A lone histidine sits in a loop of the Smr domain-containing protein from Flavobacteriales, between a lysine and an asparagine. That loop, a nearby helix and the surrounding strands and loops form the site our nanobody faces.

Target: MKNKIDLHGLSHENALIQVEEFLLMNSFRNDLELELITGNSPKLQEKIINRILNKHNYTYYIPEYNRGMMYITDSKIY

Starting nanobody: EVQLVESGGGLVQAGGSLRLSCVASGITISNNIMAWYRQPPGNERDWVATIYEERTFYADSVKGRFTVSRDNAKNTLYLQMNSLEPEDTATYYCWDRNNRIWGQGTLVTVSS

Predicted complex (target, then binder):
């Protein structure tokens, strides 16, 4: 199941809160895919990775064709 | 040995209350993402509630009736279930996302 959050115009702090709360609420999904629209902001992307994704053991990538996006997936539950 | 052990399930009439416990051993759960799931008979496991630090999250179907909490000194996760309905009948499982382990479950049966 695919989900999308648009982070344009949010402060970095509010963006981080939204992303982490979404992931915590959806931690039950084996097939979670979350698309973030971050804008071309390497600083915001780094904060998301270091403070949320690594902390909670999520996988991510930023597509070469659109650096303003991040895709987040969860490891299998088993 | 690492395990989560649920208890507190049983038979209760609609409108009643139960408190489930999940005792962790071999791991410390105080800083982990912990959750309750339930599996109704013949169905898949459904998410019920999640707790991380002091933040709690609930499925819409239980919001306002169920409360998840944690006692770090006892290494125990709780689920307070109020205003129980027959639809809440299920085996309830404790889950530790950080270690990716499940408990064995405790059966809750709500009669009309």
């Amino acid at each position: 199941m695919k989900n999308k959050i648009d982070l344009h115009g949010l402060s970095h702090e509010n963006a981080l809160i939204q992303v982490e709360e979404f992931l915590l609420m959806n931690s039950f999904r084996n097939d979670l895919e979350l698309e973030l629209i971050t804008g071309n902001s390497p600083k915001l992307q780094e904060k998301i990775i270091n403070r949320i994704l690594n902390k909670h053991n999520y996988t991510y990538y930023i597509p070469e064709y659109n650096r303003g996006m991040m895709y987040i997936t969860d490891s299998k539950i088993y | 040995e690492v395990q989560l052990v649920e208890s507190g399930g049983g038979l209760v009439q609609a409108g009643g209350s139960l408190r489930l416990s999940c005792v962790a051993s071999g791991i410390t759960i105080s800083n982990n993402i912990m959750a309750w799931y339930r599996q109704p008979p013949g169905n898949e496991r459904d998410w019920v509630a999640t707790i991380y630090e002091e933040r709690t999250f609930y499925a819409d179907s239980v919001k306002g009736r169920f409360t998840v909490s944690r006692d770090n000194a006892k290494n125990t996760l709780y689920l307070q279930m109020n205003s129980l309905e027959p639809e809440d009948t299920a085996t309830y499982y404790c889950w530790d996302r950080n270690n990716r382990i499940w408990g064995q479950g405790t059966l809750v049966t709500v009669s009309s």

Every structure and binding outcome here is computed, and none is measured. Residues are numbered sequentially along each chain, not by an antibody scheme. Each variant edits the template, meaning the best nanobody so far, and the template stays unless a variant beats it.

## Position 55

Problem: Binder Arg55, in CDR2, forms a salt bridge with target Glu20. Would p.Arg55Trp help or hurt the interaction?

Solution: Help, the prediction says, and this becomes the template. Tryptophan packs against target Ile17, Glu21 and Leu24. Covering this helix with a broad ring seems worth more than one charge pair.

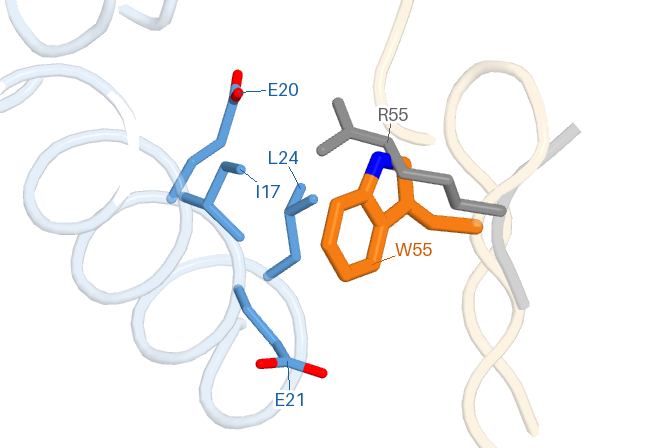
Here p.Arg55Trp faces target Ile17, Glu20, Glu21 and Leu24, with the old side chain gray, the new one orange and the target blue. The close-ups each come from a single predicted structure, whose polar contacts are dashed; only those that persist from model to model count as bonds in the text.

## Position 31

Problem: Binder Asn31, in CDR1, has no steady target contact. Would swapping the template for p.Asn31Thr improve our hit?

Solution: No, it's predicted to be a lateral change. Threonine finds no lasting partner either.

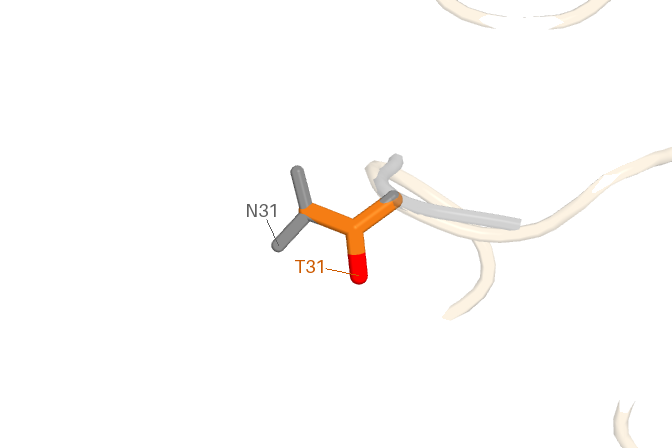
The p.Asn31Thr edit, with no target residue near enough to draw.

## Positions 97 and 98

Problem: In CDR3, binder Arg97 bonds to the target's His56 backbone, packs against Tyr58 and pairs with Asp74. Binder Asn98 grazes target Lys55 and Asn57. Does p.Arg97Lys + p.Asn98Asp improve or worsen binding?

Solution: It improves predicted binding, and both edits carry forward. Lys97 keeps arginine's partners and adds target Phe28. Asp98 forms a salt bridge with target Lys55 and a hydrogen bond to His56, and both new residues make backbone hydrogen bonds with Asn57. Complementary charge plausibly helps, though this variant cannot divide the credit.

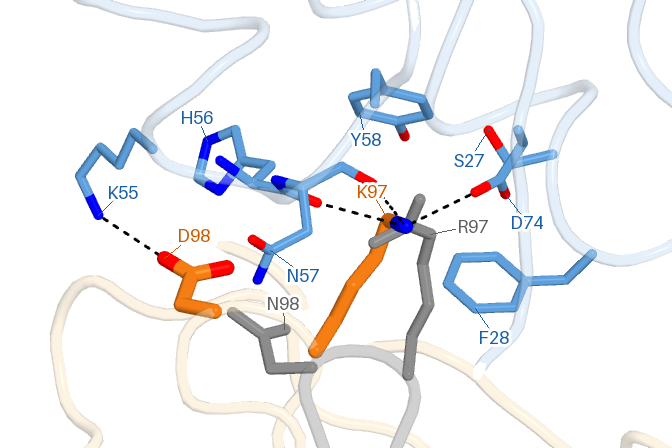
The p.Arg97Lys + p.Asn98Asp pair beside target Phe28, Lys55, His56, Asn57, Tyr58 and Asp74.

## Positions 58 and 98

Problem: Binder Tyr58, in CDR2, makes a backbone hydrogen bond with target Arg29, while binder Asp98 holds the Lys55–Asn57 loop. Would p.Tyr58Leu + p.Asp98Tyr help or hurt?

Solution: Hurt, by prediction. Leu58 makes no steady contact, and Tyr98 lies against the loop without the salt bridge or the His56 hydrogen bond. Either edit could be responsible.

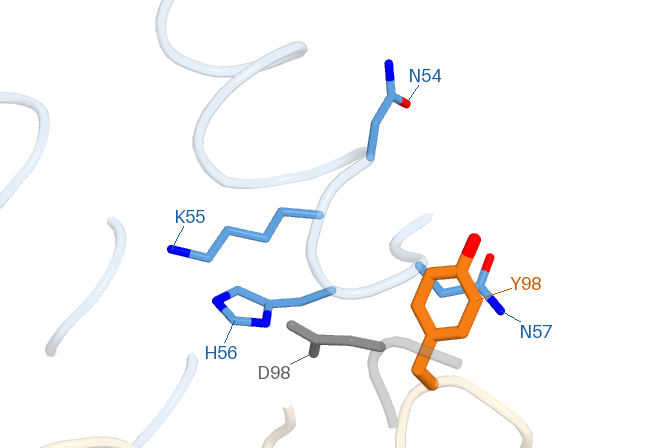
The p.Asp98Tyr edit beside target Lys55, His56 and Asn57.

## Position 50

Problem: Binder Thr50, in CDR2, rests against target Phe28. Would p.Thr50Trp improve our hit?

Solution: No, it's a predicted setback. Tryptophan touches both target Ser27 and Phe28, but its rigid bulk may fit poorly here.

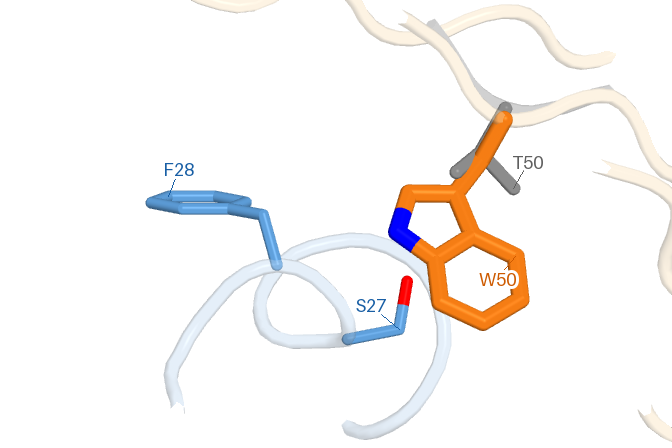
The p.Thr50Trp edit near target Ser27 and Phe28.

## Positions 50 and 52

Problem: Binder Thr50 touches target Phe28. Binder Tyr52, also in CDR2, packs against target Glu20, Leu24 and His56 and hydrogen-bonds to Glu20. Does p.Thr50Ile + p.Tyr52Phe improve or worsen binding?

Solution: It worsens predicted binding. Ile50 adds target Ser27, while Phe52 keeps the packing but lacks the hydroxyl that bonds to Glu20. That loss is a plausible cause, though it is not isolated.

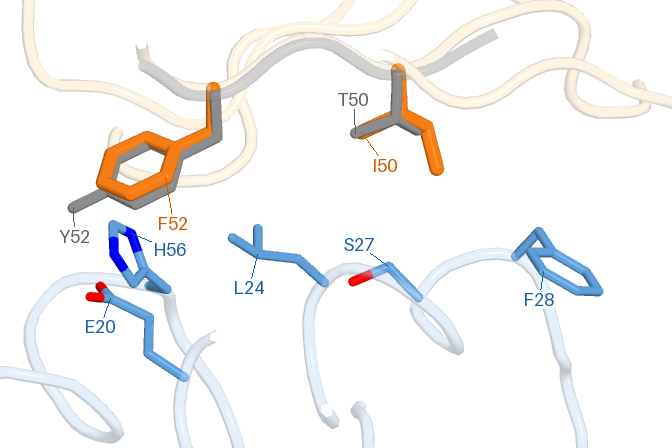
The p.Thr50Ile + p.Tyr52Phe pair with target Glu20, Leu24, Ser27, Phe28 and His56.

## Positions 35 and 50

Problem: Binder Ala35, in CDR1, only brushes target Phe28, which binder Thr50 packs against. Would p.Ala35Val + p.Thr50Met help or hurt?

Solution: Neither, really, as modelled. Val35 has no steady contact, and Met50 trades Phe28 for target Leu24. Methionine's flexibility may let it fit without adding much.

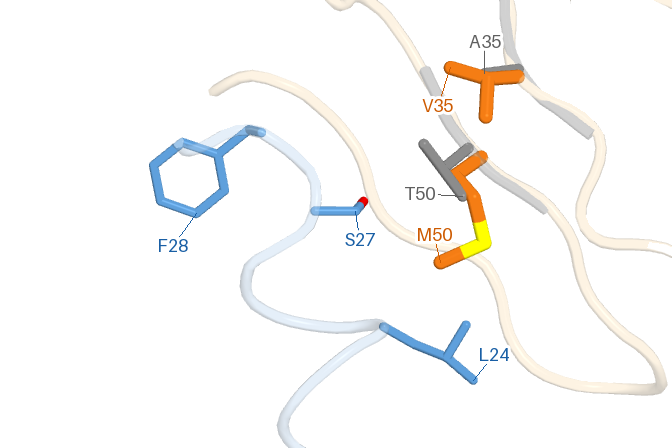
The p.Ala35Val + p.Thr50Met pair near target Leu24, Ser27 and Phe28.

## Position 52

Problem: Binder Tyr52 spans target Glu20, Leu24 and His56. Would trading the template for p.Tyr52Asp improve our hit?

Solution: No, the predicted setback is large, and no reliable bound arrangement emerges. Aspartate removes the ring and would put negative charge near Glu20, both probably costly.

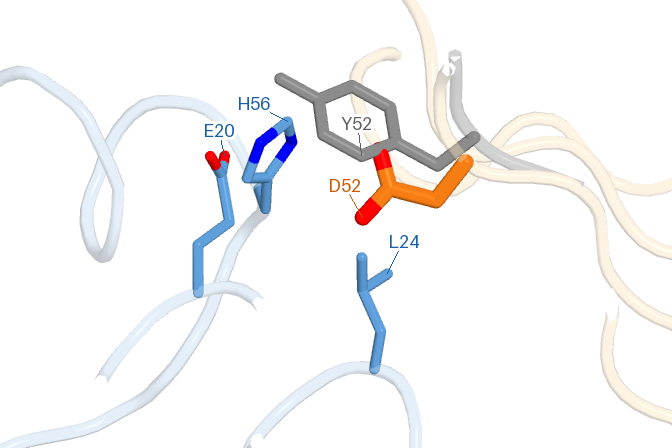
The p.Tyr52Asp variant laid onto the template's pose, with target Glu20, Leu24 and His56.

## Position 100

Problem: Binder Arg100, in CDR3, now packs against target Asn57 and hydrogen-bonds to it. Can you tell whether p.Arg100Leu improves or worsens binding?

Solution: It improves predicted binding and becomes the template. Leucine keeps the packing without the hydrogen bond. Arginine had already lost its starting salt bridge to target Asp74, so its charge may have been doing little.

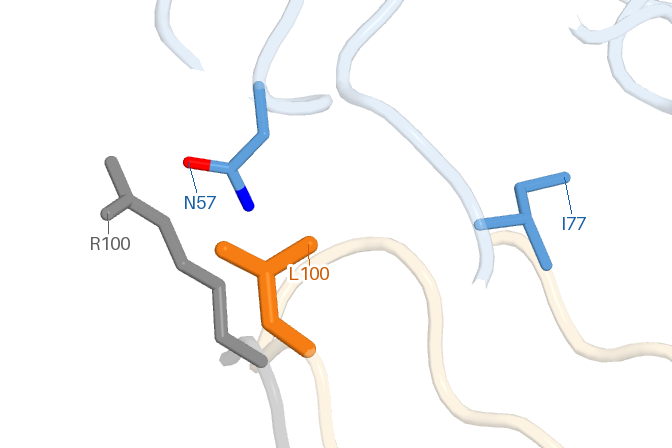
The p.Arg100Leu edit near target Asn57 and Ile77.

## Position 33

Problem: Binder Ile33, in CDR1, packs against target Leu24 and His56. Would p.Ile33Leu help or hurt?

Solution: Neither, the model suggests. Leucine keeps both partners and adds target Phe28, while binder Tyr52 loses its bond to Glu20. The two similar hydrophobic side chains appear interchangeable.

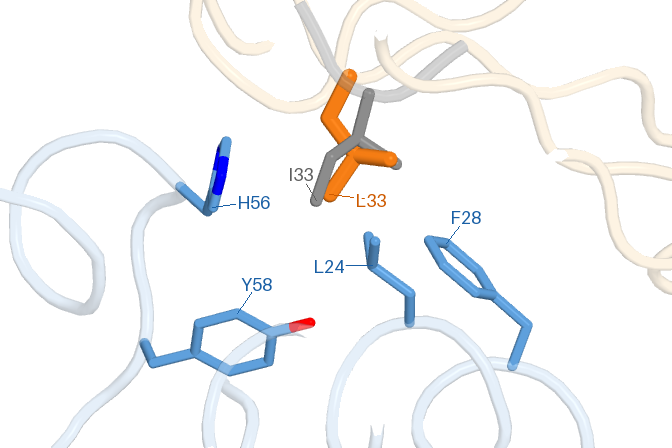
The p.Ile33Leu edit among target Leu24, Phe28, His56 and Tyr58.

## Positions 57 and 98

Problem: Binder Phe57, in CDR2, covers target Leu24 and Met25, and binder Asp98 pairs with target Lys55. Would p.Phe57Ile + p.Asp98Gln improve our hit?

Solution: No, it's a large predicted setback. Ile57 reaches only Met25, and Gln98 keeps target His56 but loses Lys55 and Asn57. Both the helix and the loop lose contacts, so neither edit can be singled out.

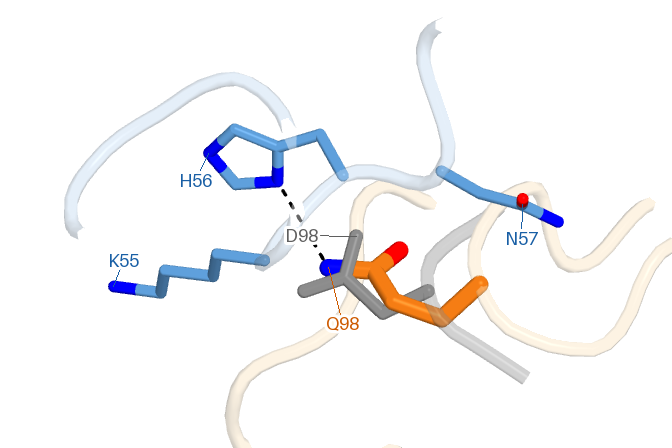
The p.Asp98Gln edit beside target Lys55, His56 and Asn57.

## Positions 33 and 99

Problem: Binder Ile33 lies against target Leu24 and His56, while binder Asn99, in CDR3, skims target Asn57. Does p.Ile33His + p.Asn99Phe improve or worsen binding?

Solution: It sharply worsens predicted binding, and the nanobody cannot be placed with confidence. A polar ring may be unwelcome beside Leu24, but Phe99 could equally be the trouble.

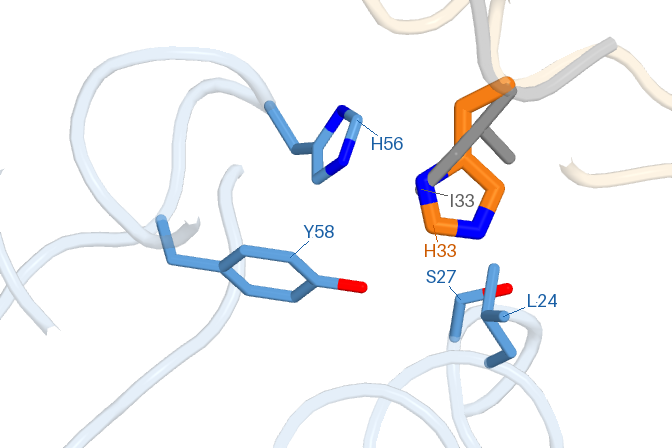
The p.Ile33His edit laid onto the template's pose, with target Leu24, Ser27, His56 and Tyr58.

## Position 52, with serine

Problem: Binder Tyr52 uses its ring on target Glu20, Leu24 and His56, and its hydroxyl on Glu20. Would p.Tyr52Ser help or hurt?

Solution: Hurt badly, by prediction. Serine touches only Leu24, and binder Asp98 loses its salt bridge too. A hydroxyl apparently achieves little without the ring's reach and surface.

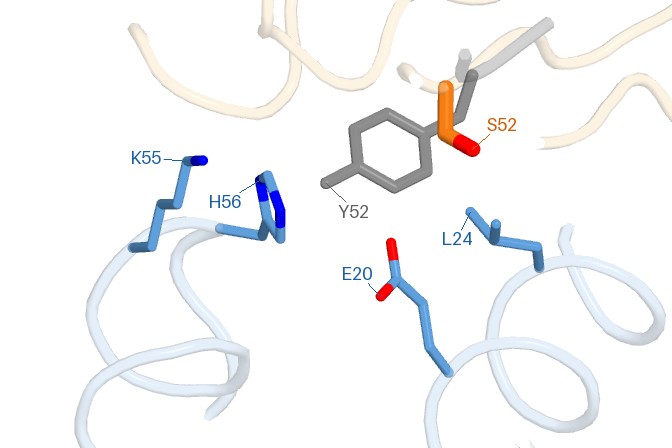
The p.Tyr52Ser edit with target Glu20, Leu24, Lys55 and His56.

## Position 100, with valine

Problem: Binder Leu100 packs against target Asn57. Would switching to p.Leu100Val improve our hit?

Solution: No, the model predicts a setback. Valine still touches Asn57, so the contacts don't explain it, although the shorter side chain may fit less snugly.

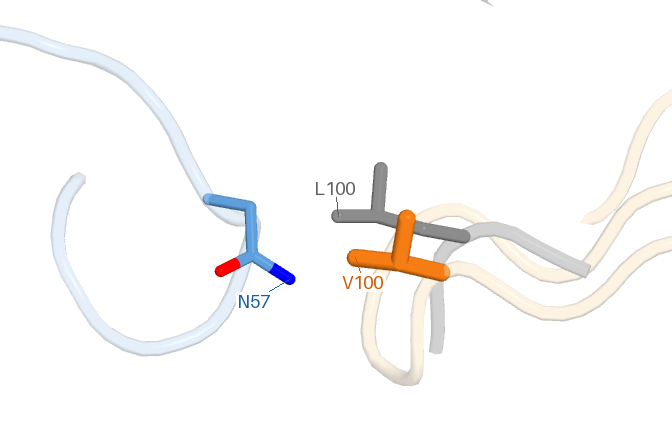
The p.Leu100Val edit beside target Asn57.

## Position 98

Problem: Binder Asp98 engages target Lys55, His56 and Asn57. Can you tell whether p.Asp98Asn improves or worsens binding?

Solution: It greatly worsens predicted binding. Asparagine bonds to target His56 and the Lys55 backbone, but the salt bridge and the Asn57 bond disappear. With size almost unchanged, this single edit points to the negative charge.

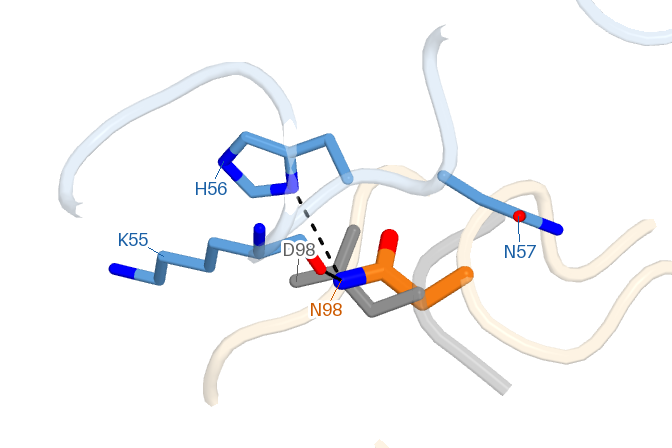
The p.Asp98Asn edit beside target Lys55, His56 and Asn57.

## Positions 50 and 100

Problem: Binder Thr50 has no steady contact in this template, and binder Leu100 rests on target Asn57. Would p.Thr50Ile + p.Leu100His help or hurt?

Solution: Hurt, with a large predicted drop. Ile50 reaches target Ser27 and Phe28, and His100 adds a hydrogen bond to Asn57, while binder Lys97 loses its backbone bond there. The contacts don't readily explain so large a loss, and neither edit is isolated.

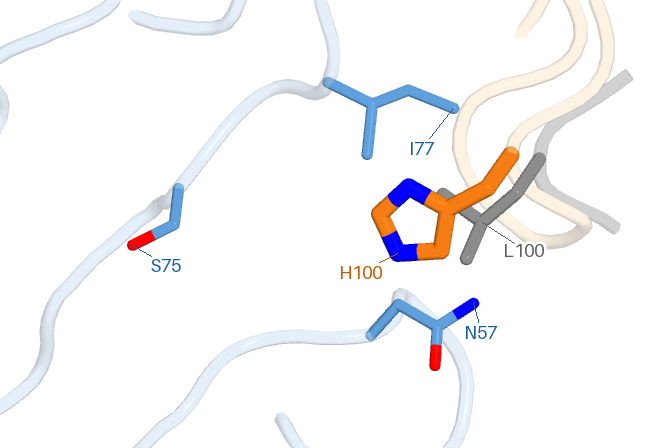
The p.Leu100His edit near target Asn57, Ser75 and Ile77.

## What this target wants

The best design carries p.Arg55Trp + p.Arg97Lys + p.Asn98Asp + p.Arg100Leu. Its predicted binding is far better than the start's, with moderate confidence in the modelled interface.

Final nanobody: EVQLVESGGGLVQAGGSLRLSCVASGITISNNIMAWYRQPPGNERDWVATIYEEWTFYADSVKGRFTVSRDNAKNTLYLQMNSLEPEDTATYYCWDKDNLIWGQGTLVTVSS

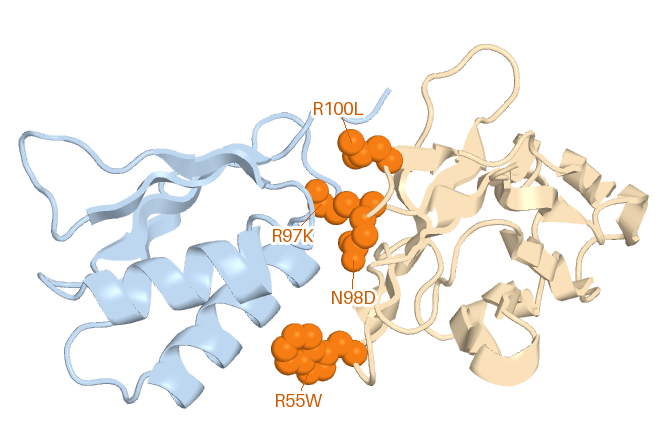
The final complex, with the target pale blue, the binder pale orange and the changed side chains as orange spheres.

On the target helix around Leu24, the predictions favor aromatic cover from binder Tyr52, Trp55 and Phe57, with isoleucine or leucine at binder position 33. Tyr52 also links the helix to target His56. Binder framework residues Trp47, Tyr37 and Trp102, never edited, cover target Phe28, Ile77 and Tyr78.

In CDR3, the predictions favor a negative Asp98 facing target Lys55, alongside Lys97 paired with target Asp74. At binder position 100, leucine does better against target Asn57 than arginine or valine.

They disfavor a small polar or acidic residue at binder position 52, losing the charge at 98, and tryptophan at 50. Both variants with isoleucine at 50 also fare worse, though each carries a second edit.